The starting design is a 118-residue nanobody set against an MmcQ/YjbR family DNA-binding protein from Actinomadura.

Target sequence: MDEKETERRKARLTEICTGLPEATSEPSGHGPHIVYRARKKTFAWYIDNHHGDDRVALWVKVTLDEQEALVGSDPERFYRAPYMGQHGWVAVRLDLPDVDWEEITELVTESYRLLAPKRLVAQLPA

Starting nanobody: DVQLVESGGGLVQPGGSLRLSCVASGFDFDAYNMGWVRQAPGKGLEWVSEILETGDSFYADSVKGRFAISRDNAKNTLYLQMNRLKPEDTAVYYCARGEIPGLSFSYAGQGTQVTVSS

Backbone model:
């Protein structure tokens, strides 16, 4: 995936994440990583080349059952986030030829529901 | 001015326990992931454990089940309870402010020496 497409996908993910109530984005680390928070609660990460894996991924939290289902059904696109997998964090590849942005939006929103302050979650559409 | 001050290290026999503390200042402690890294004599840095601002904690395989990380946000303090210590746990232990879980940290303290020897 070329650098321009990588930047377009990073920008689109950021737009999805920061469209949620009081969500912010900030650079994380010395690389092109981004953390997305609802106030002080991190609900997603944009991760580029974690430990030299040459992957670009979204990390989000889901239930353990959903993580198992995603990874089992499509292990090329979904894998357990390094170190954090035992707590329901799943990595979704953003560096494959096609990205299902409706799916990305649903995953980001579910992570937000699990992690953001409850009064902010109440502002989401039903 | 970010400061991380570790304490609680010492000499202990195999099978013993120690509790490390790290007092943080100069930043909003409860908004950051925090963790511990260690450096054994003549070795590189080894990531040991991390606790997210959400409270989720995770561990390197070499310490899982023996070490417990915790935080007290009211006291700006990070802890590492180390049980069933082994000689290979001998290292300088550094408190670290995390950036990317399991990958990077932005600051580390001066370290506290843990020595496990019979």
């Amino acid at each position: 995936m070329d650098e321009k497409e990588t930047e377009r996908r990073k920008a689109r993910l950021t737009e999805i994440c920061t469209g949620l109530p009081e969500a912010t984005s900030e650079p994380s680390g010395h690389g092109p990583h981004i953390v997305y928070r609802a106030r002080k609660k991190t609900f997603a990460w944009y991760i580029d080349n974690h430990h030299g894996d040459d992957r670009v991924a979204l990390w989000v939290k889901v239930t353990l059952d959903e993580q198992e289902a995603l990874v089992g059904s499509d292990p090329e696109r979904f894998y357990r986030a390094p170190y954090m997998g035992q707590h329901g964090w799943v990595a979704v590849r953003l560096d494959l030829p096609d990205v299902d942005w409706e799916e990305i939006t649903e995953l980001v929103t579910e992570s937000y529901r699990l992690l953001a302050p409850k009064r902010l979650v109440a502002q989401l559409p039903a | 001015d970010v400061q991380l001050v570790e304490s609680g290290g010492g000499l202990v026999q195999p099978g013993g326990s120690l509790r490390l503390s790290c007092v943080a200042s100069g930043f909003d402690f409860d908004a950051y992931n925090m963790g511990w890294v260690r450096q054994a004599p003549g070795k590189g840095l080894e990531w040991v454990s991390e606790i997210l601002e959400t409270g989720d904690s995770f561990y390197a395989d070499s310490v899982k089940g023996r070490f417990a990380i915790s935080r007290d946000n009211a006291k700006n303090t990070l802890y590492l309870q180390m049980n069933r210590l082994k000689p290979e746990d001998t290292a300088v232990y550094y408190c670290a402010r995390g950036e990317i879980p399991g990958l990077s940290f932005s600051y580390a303290g001066q370290g506290t020496q843990v020595t496990v020897s019979s």

All structures and changes in binding here are computed, not measured. Numbering runs sequentially along each chain and follows no antibody scheme.

The nanobody's CDR1 gathers Asp28, Asp30 and Ala31 around target Lys40. In CDR2, Glu53 hydrogen-bonds to target Thr42, and Asp56 forms a salt bridge with target Lys61. Binder Trp47 and Phe58 lean on target Tyr83, while CDR3, from Glu99 to Leu103, lies across a largely aromatic target surface that includes Trp45, His50, His51 and Trp59.

The first design changes Glu53 to Asp and Phe58 to Ile. According to the prediction, it binds far better than the start, and it becomes the working design. Asp53 keeps the hydrogen bonds to target Thr42 and adds a backbone hydrogen bond to Lys41. Ile58 rests on target Tyr83 and Met84, as the phenylalanine did. The shorter acid may let CDR2 settle closer to the target strand, though either substitution could be responsible.

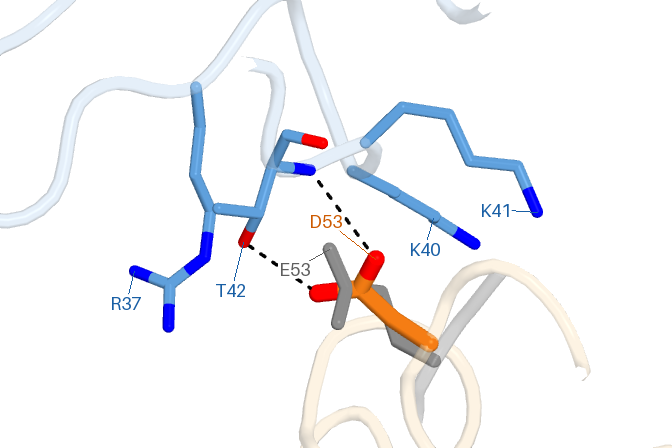
Binder Glu53 (old side chain, gray) to Asp (new, orange), with target Arg37, Lys40, Lys41 and Thr42 in blue. Throughout, dashed lines are the polar contacts of just the one model drawn; some don't hold up in repeat predictions, and the text doesn't count them.

The next design returns Asp53 to Glu and changes Glu99 to Phe. In this variant, the modelled interaction is greatly weakened. Glu53 only grazes target Lys40 through Thr42, and binder Thr54 and Asp56 let go of target Leu115 and Trp89, respectively. Phe99 trades contacts with target Gly29 for backbone hydrogen bonds to Ser28 and Trp45. I suspect the loosened CDR2, but the two effects are not separated.

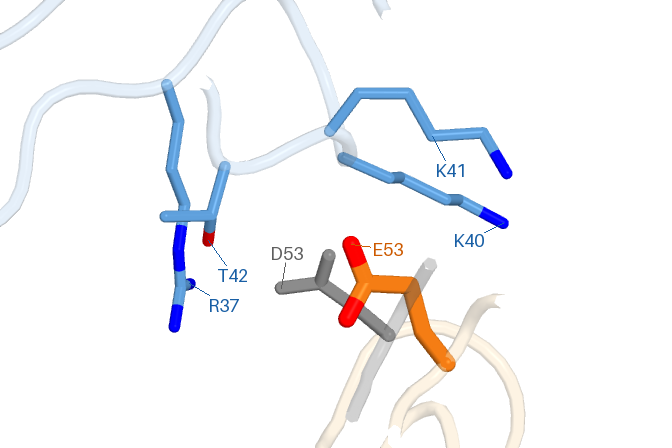
Binder Asp53 to Glu, beside target Arg37, Lys40, Lys41 and Thr42.

With Leu52 to Lys and Ile58 to Leu, predicted binding worsens sharply. In the working design both positions touch target Met84, and Ile58 also meets Tyr83. The variant cannot be placed reliably, leaving no new contacts to read. A charge beside this hydrophobic patch could be costly, as could the altered branching at 58.

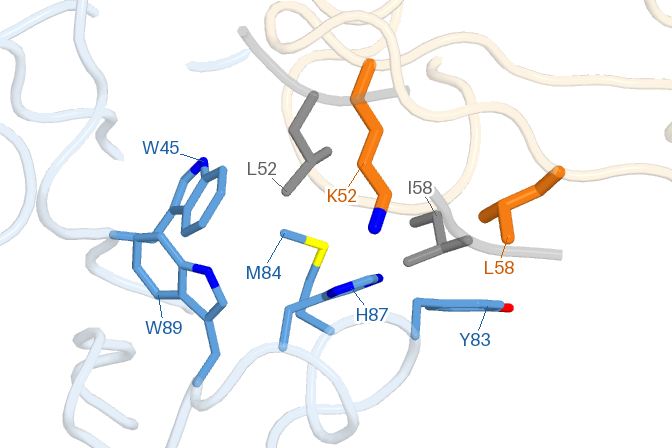
Binder Leu52 to Lys and Ile58 to Leu, with target Trp45, Tyr83, Met84, His87 and Trp89.

Then comes Leu52 to Val alone, which honestly looks like a step backward in the prediction. Valine still touches target Met84 and adds Trp45, while binder Glu99 shifts its packing from target Gly29 to Ser28. These contacts do not obviously explain the loss; perhaps the shorter, branched side chain fills the space less well.

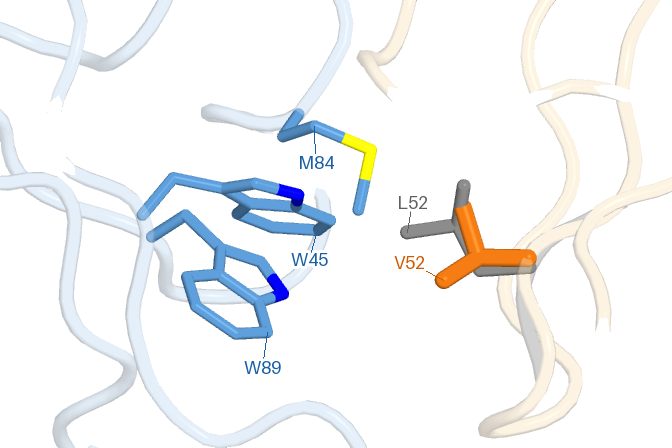
Binder Leu52 to Val, near target Trp45, Met84 and Trp89.

In this model, Ile100 to Leu with Phe105 to Tyr appears to leave the nanobody much worse at binding. Ile100 had nestled against target Ser28, His33 and Ile47, whereas Phe105 had no consistent partner. No dependable arrangement of the complex emerges. Isoleucine's shape may matter, or Phe105 may support CDR3 from within the nanobody.

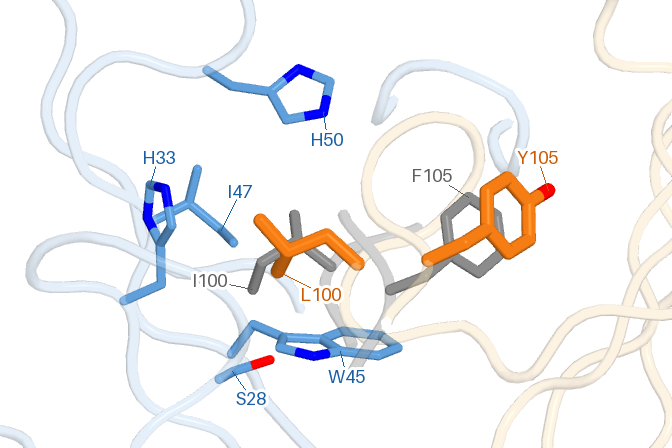
Binder Ile100 to Leu and Phe105 to Tyr, with target Ser28, His33, Trp45, Ile47 and His50.

Upon changing Ala31 to Met in CDR1, the complex is expected to form about as readily as before. Methionine keeps the contact with target Lys40 and adds packing and a backbone hydrogen bond to Arg37. There seems to be room here, but the extra contacts bring no clear benefit, and the working design keeps alanine.

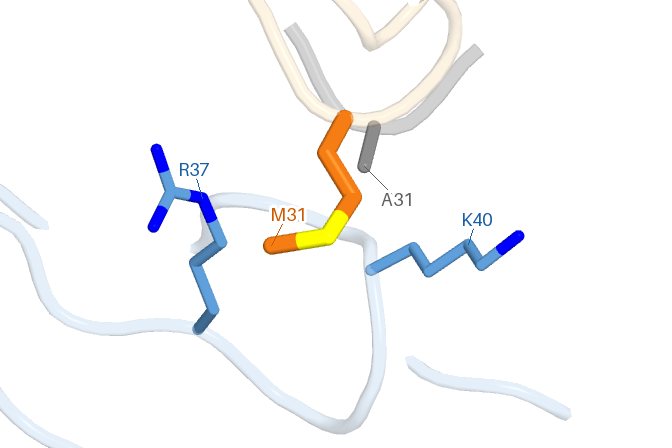
Binder Ala31 to Met, beside target Arg37 and Lys40.

The Asp56 to Ser variant, according to the prediction, binds far worse than the working design. Serine still touches target His87 but gives up the salt bridge to Lys61 and the hydrogen bond to Trp89. Neighbouring CDR2 contacts with target Lys41 and Leu115 disappear too, suggesting that the carboxylate anchors the whole loop.

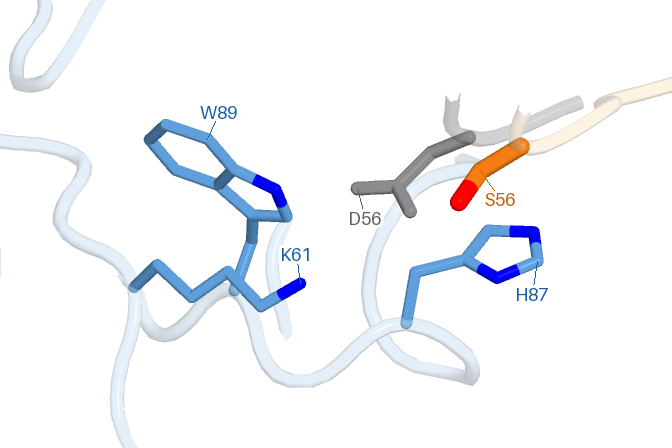
Binder Asp56 to Ser, with target Lys61, His87 and Trp89.

In the Ala31 to Pro variant, the computed interaction is much weaker. Proline still meets target Lys40, but binder Asp28 stops packing against that lysine, and Asp53 loses its backbone bond to target Lys41. Since the larger methionine is tolerated, the likely trouble is proline's constrained backbone and missing amide hydrogen.

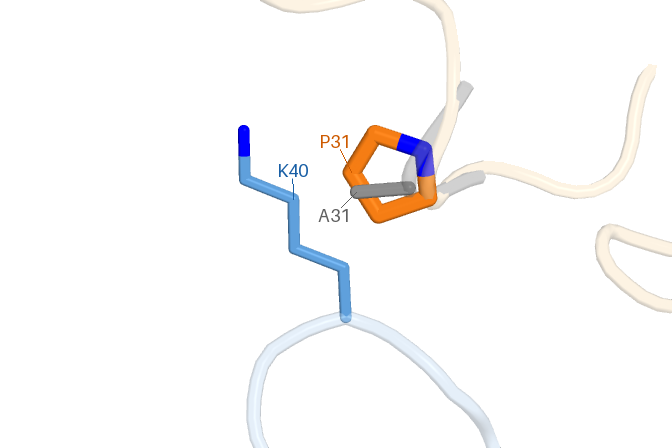
Binder Ala31 to Pro, next to target Lys40.

With Ser57 to Arg in CDR2, predicted binding holds. Either residue hydrogen-bonds to target His87 through the backbone, which probably explains why the side chain matters little. Binder Asp28 again loses its packing against target Lys40, here without evident cost. Serine stays.

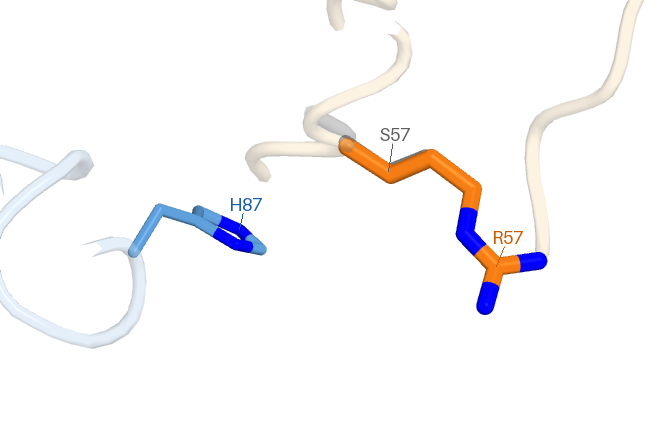
Binder Ser57 to Arg, next to target His87.

Also in CDR2 is Thr54 to Asn, which frankly looks like a large improvement in the model. Both residues lie against Leu115 on a target helix, and the only added contact is between binder Leu52 and target Trp89. That hardly accounts for so large a gain, although asparagine often suits tight turns and may relax this one. Asn54 joins Asp53 and Ile58 in the working design.

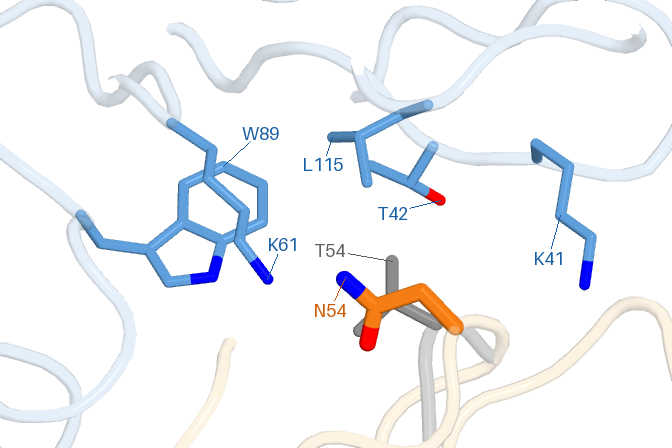
Binder Thr54 to Asn, among target Lys41, Thr42, Lys61, Trp89 and Leu115.

As modelled, Asp53 to Trp appears to leave the nanobody worse at binding than this new working design. The indole lies against target Lys41, Thr42 and Leu115, and the bond to the Thr42 backbone survives. However, the hydrogen bonds to Lys41 and the Thr42 side chain go, as does the salt bridge from binder Asp30 to target Lys40. Bulk seems a poor exchange for that polar fit.

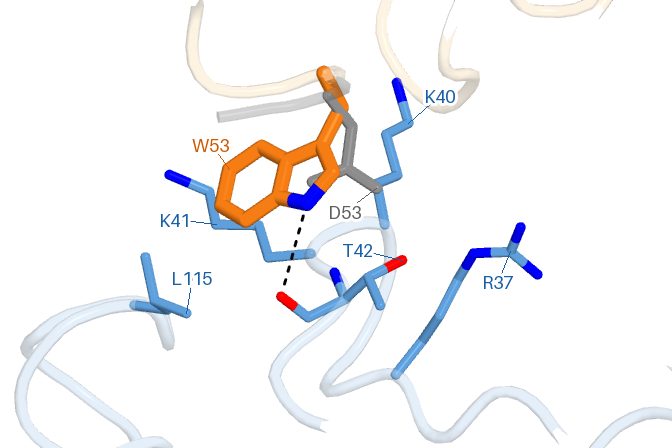
Binder Asp53 to Trp, with target Arg37, Lys40, Lys41, Thr42 and Leu115.

Upon changing Asn33 to Trp at the end of CDR1, the complex is predicted to form far less readily. The asparagine only brushed target Trp45, whereas tryptophan presses against both Val35 and Trp45. Meanwhile binder Pro101 loses its backbone hydrogen bond to target His50, so the large ring may be nudging CDR3 out of place.

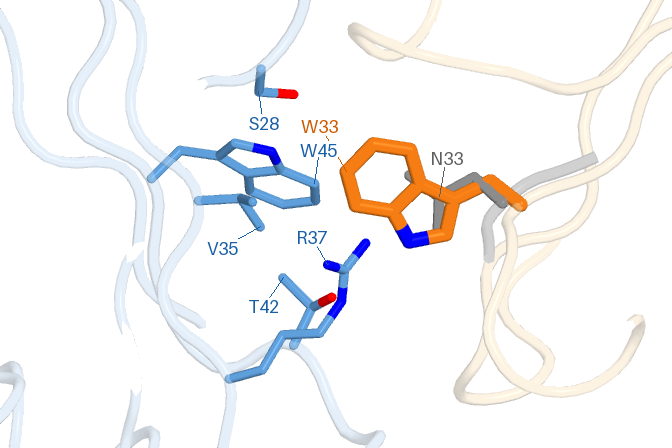
Binder Asn33 to Trp, near target Ser28, Val35, Arg37, Thr42 and Trp45.

The prediction has the Asp56 to Phe variant binding far worse than the working design. The ring touches target Lys61 and His87 but can supply neither the salt bridge nor the hydrogen bond to Trp89. CDR2 again loses contacts with target Lys41 and Leu115. With a small polar residue and a large hydrophobic one failing alike, the missing carboxylate is the likeliest cause.

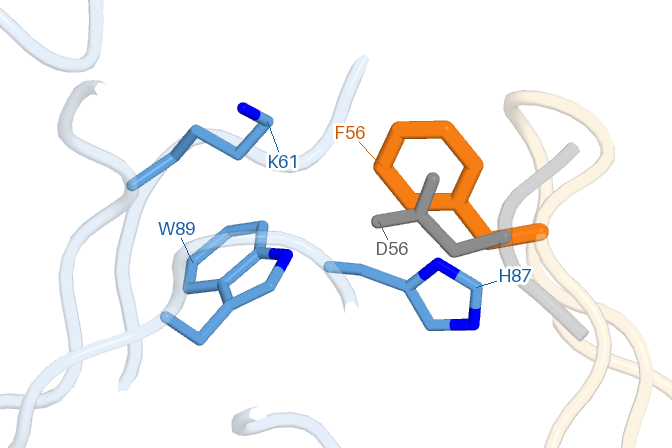
Binder Asp56 to Phe, with target Lys61, His87 and Trp89.

In the design combining Asp28 to Thr with Ile100 to Pro, the modelled interaction is severely weakened. Thr28 stays against target Lys40 without the salt bridge. Pro100 keeps isoleucine's target partners, Ser28, His33 and Ile47, while binder Asp53 loses its backbone bond to target Lys41. The lost charge, the stiffness of consecutive prolines in CDR3, or both could be at fault.

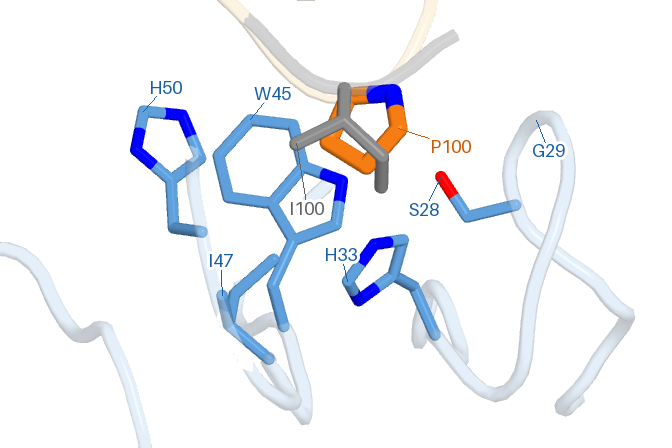
Binder Ile100 to Pro, among target Ser28, Gly29, His33, Trp45, Ile47 and His50.

With Ala31 to Ser and Glu99 to Tyr, computed binding is about unchanged. Ser31 sits against target Lys40 as alanine did. Tyr99 still touches target Gly29, replacing the hydrogen bond there with backbone bonds to Ser28 and Trp45. An aromatic residue thus seems acceptable at 99, hinting that Glu53 was the greater problem in the earlier Phe99 design. Neither substitution is kept.

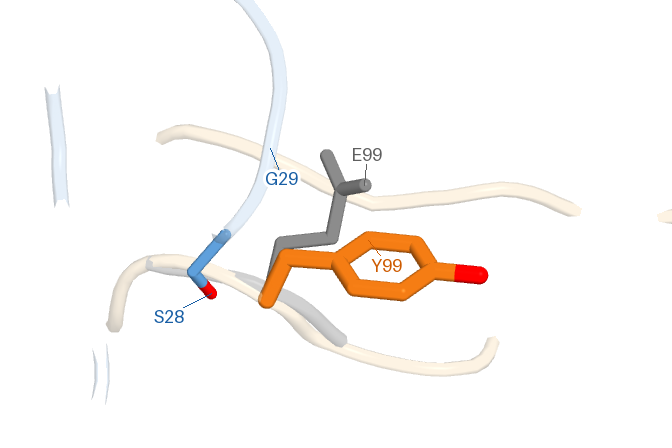
Binder Glu99 to Tyr, beside target Ser28 and Gly29.

The best design of the series therefore carries Glu53 to Asp, Thr54 to Asn and Phe58 to Ile. It is predicted to bind far better than the start, with a confidently modelled interface.

Its sequence: DVQLVESGGGLVQPGGSLRLSCVASGFDFDAYNMGWVRQAPGKGLEWVSEILDNGDSIYADSVKGRFAISRDNAKNTLYLQMNRLKPEDTAVYYCARGEIPGLSFSYAGQGTQVTVSS

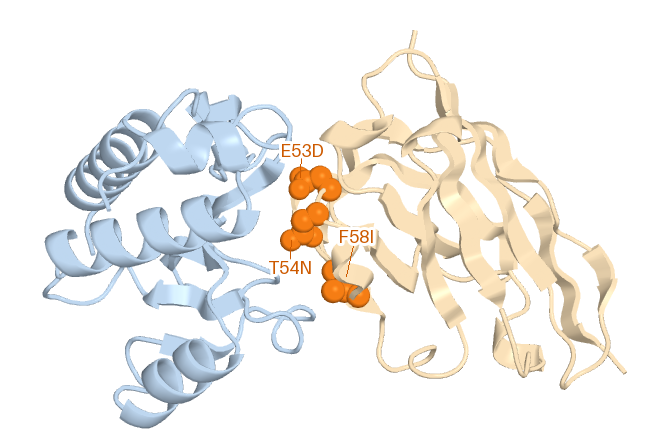
The whole final complex, with the target pale blue, the binder pale orange and the changed side chains Asp53, Asn54 and Ile58 as orange spheres.

Against this target, the predictions favor short polar side chains in CDR2: Asp53 against target Lys41 and Thr42, Asn54 by Leu115, and Asp56 engaging Lys61 and Trp89. Flanking these, they favor hydrophobic Leu52 and Ile58 near target Tyr83, Met84 and Trp89, although the benefit of Ile58 is never isolated. The best models also keep acidic CDR1 residues around target Lys40, and binder Ile100 and Pro101 on the aromatic surface.

Binder positions 31, 57 and probably 99 tolerate some variety without predicted gain. The models argue against removing the carboxylate at 56, shortening Leu52, putting proline at 31, or placing tryptophan at 33 or 53, where extra packing comes with weaker predicted binding.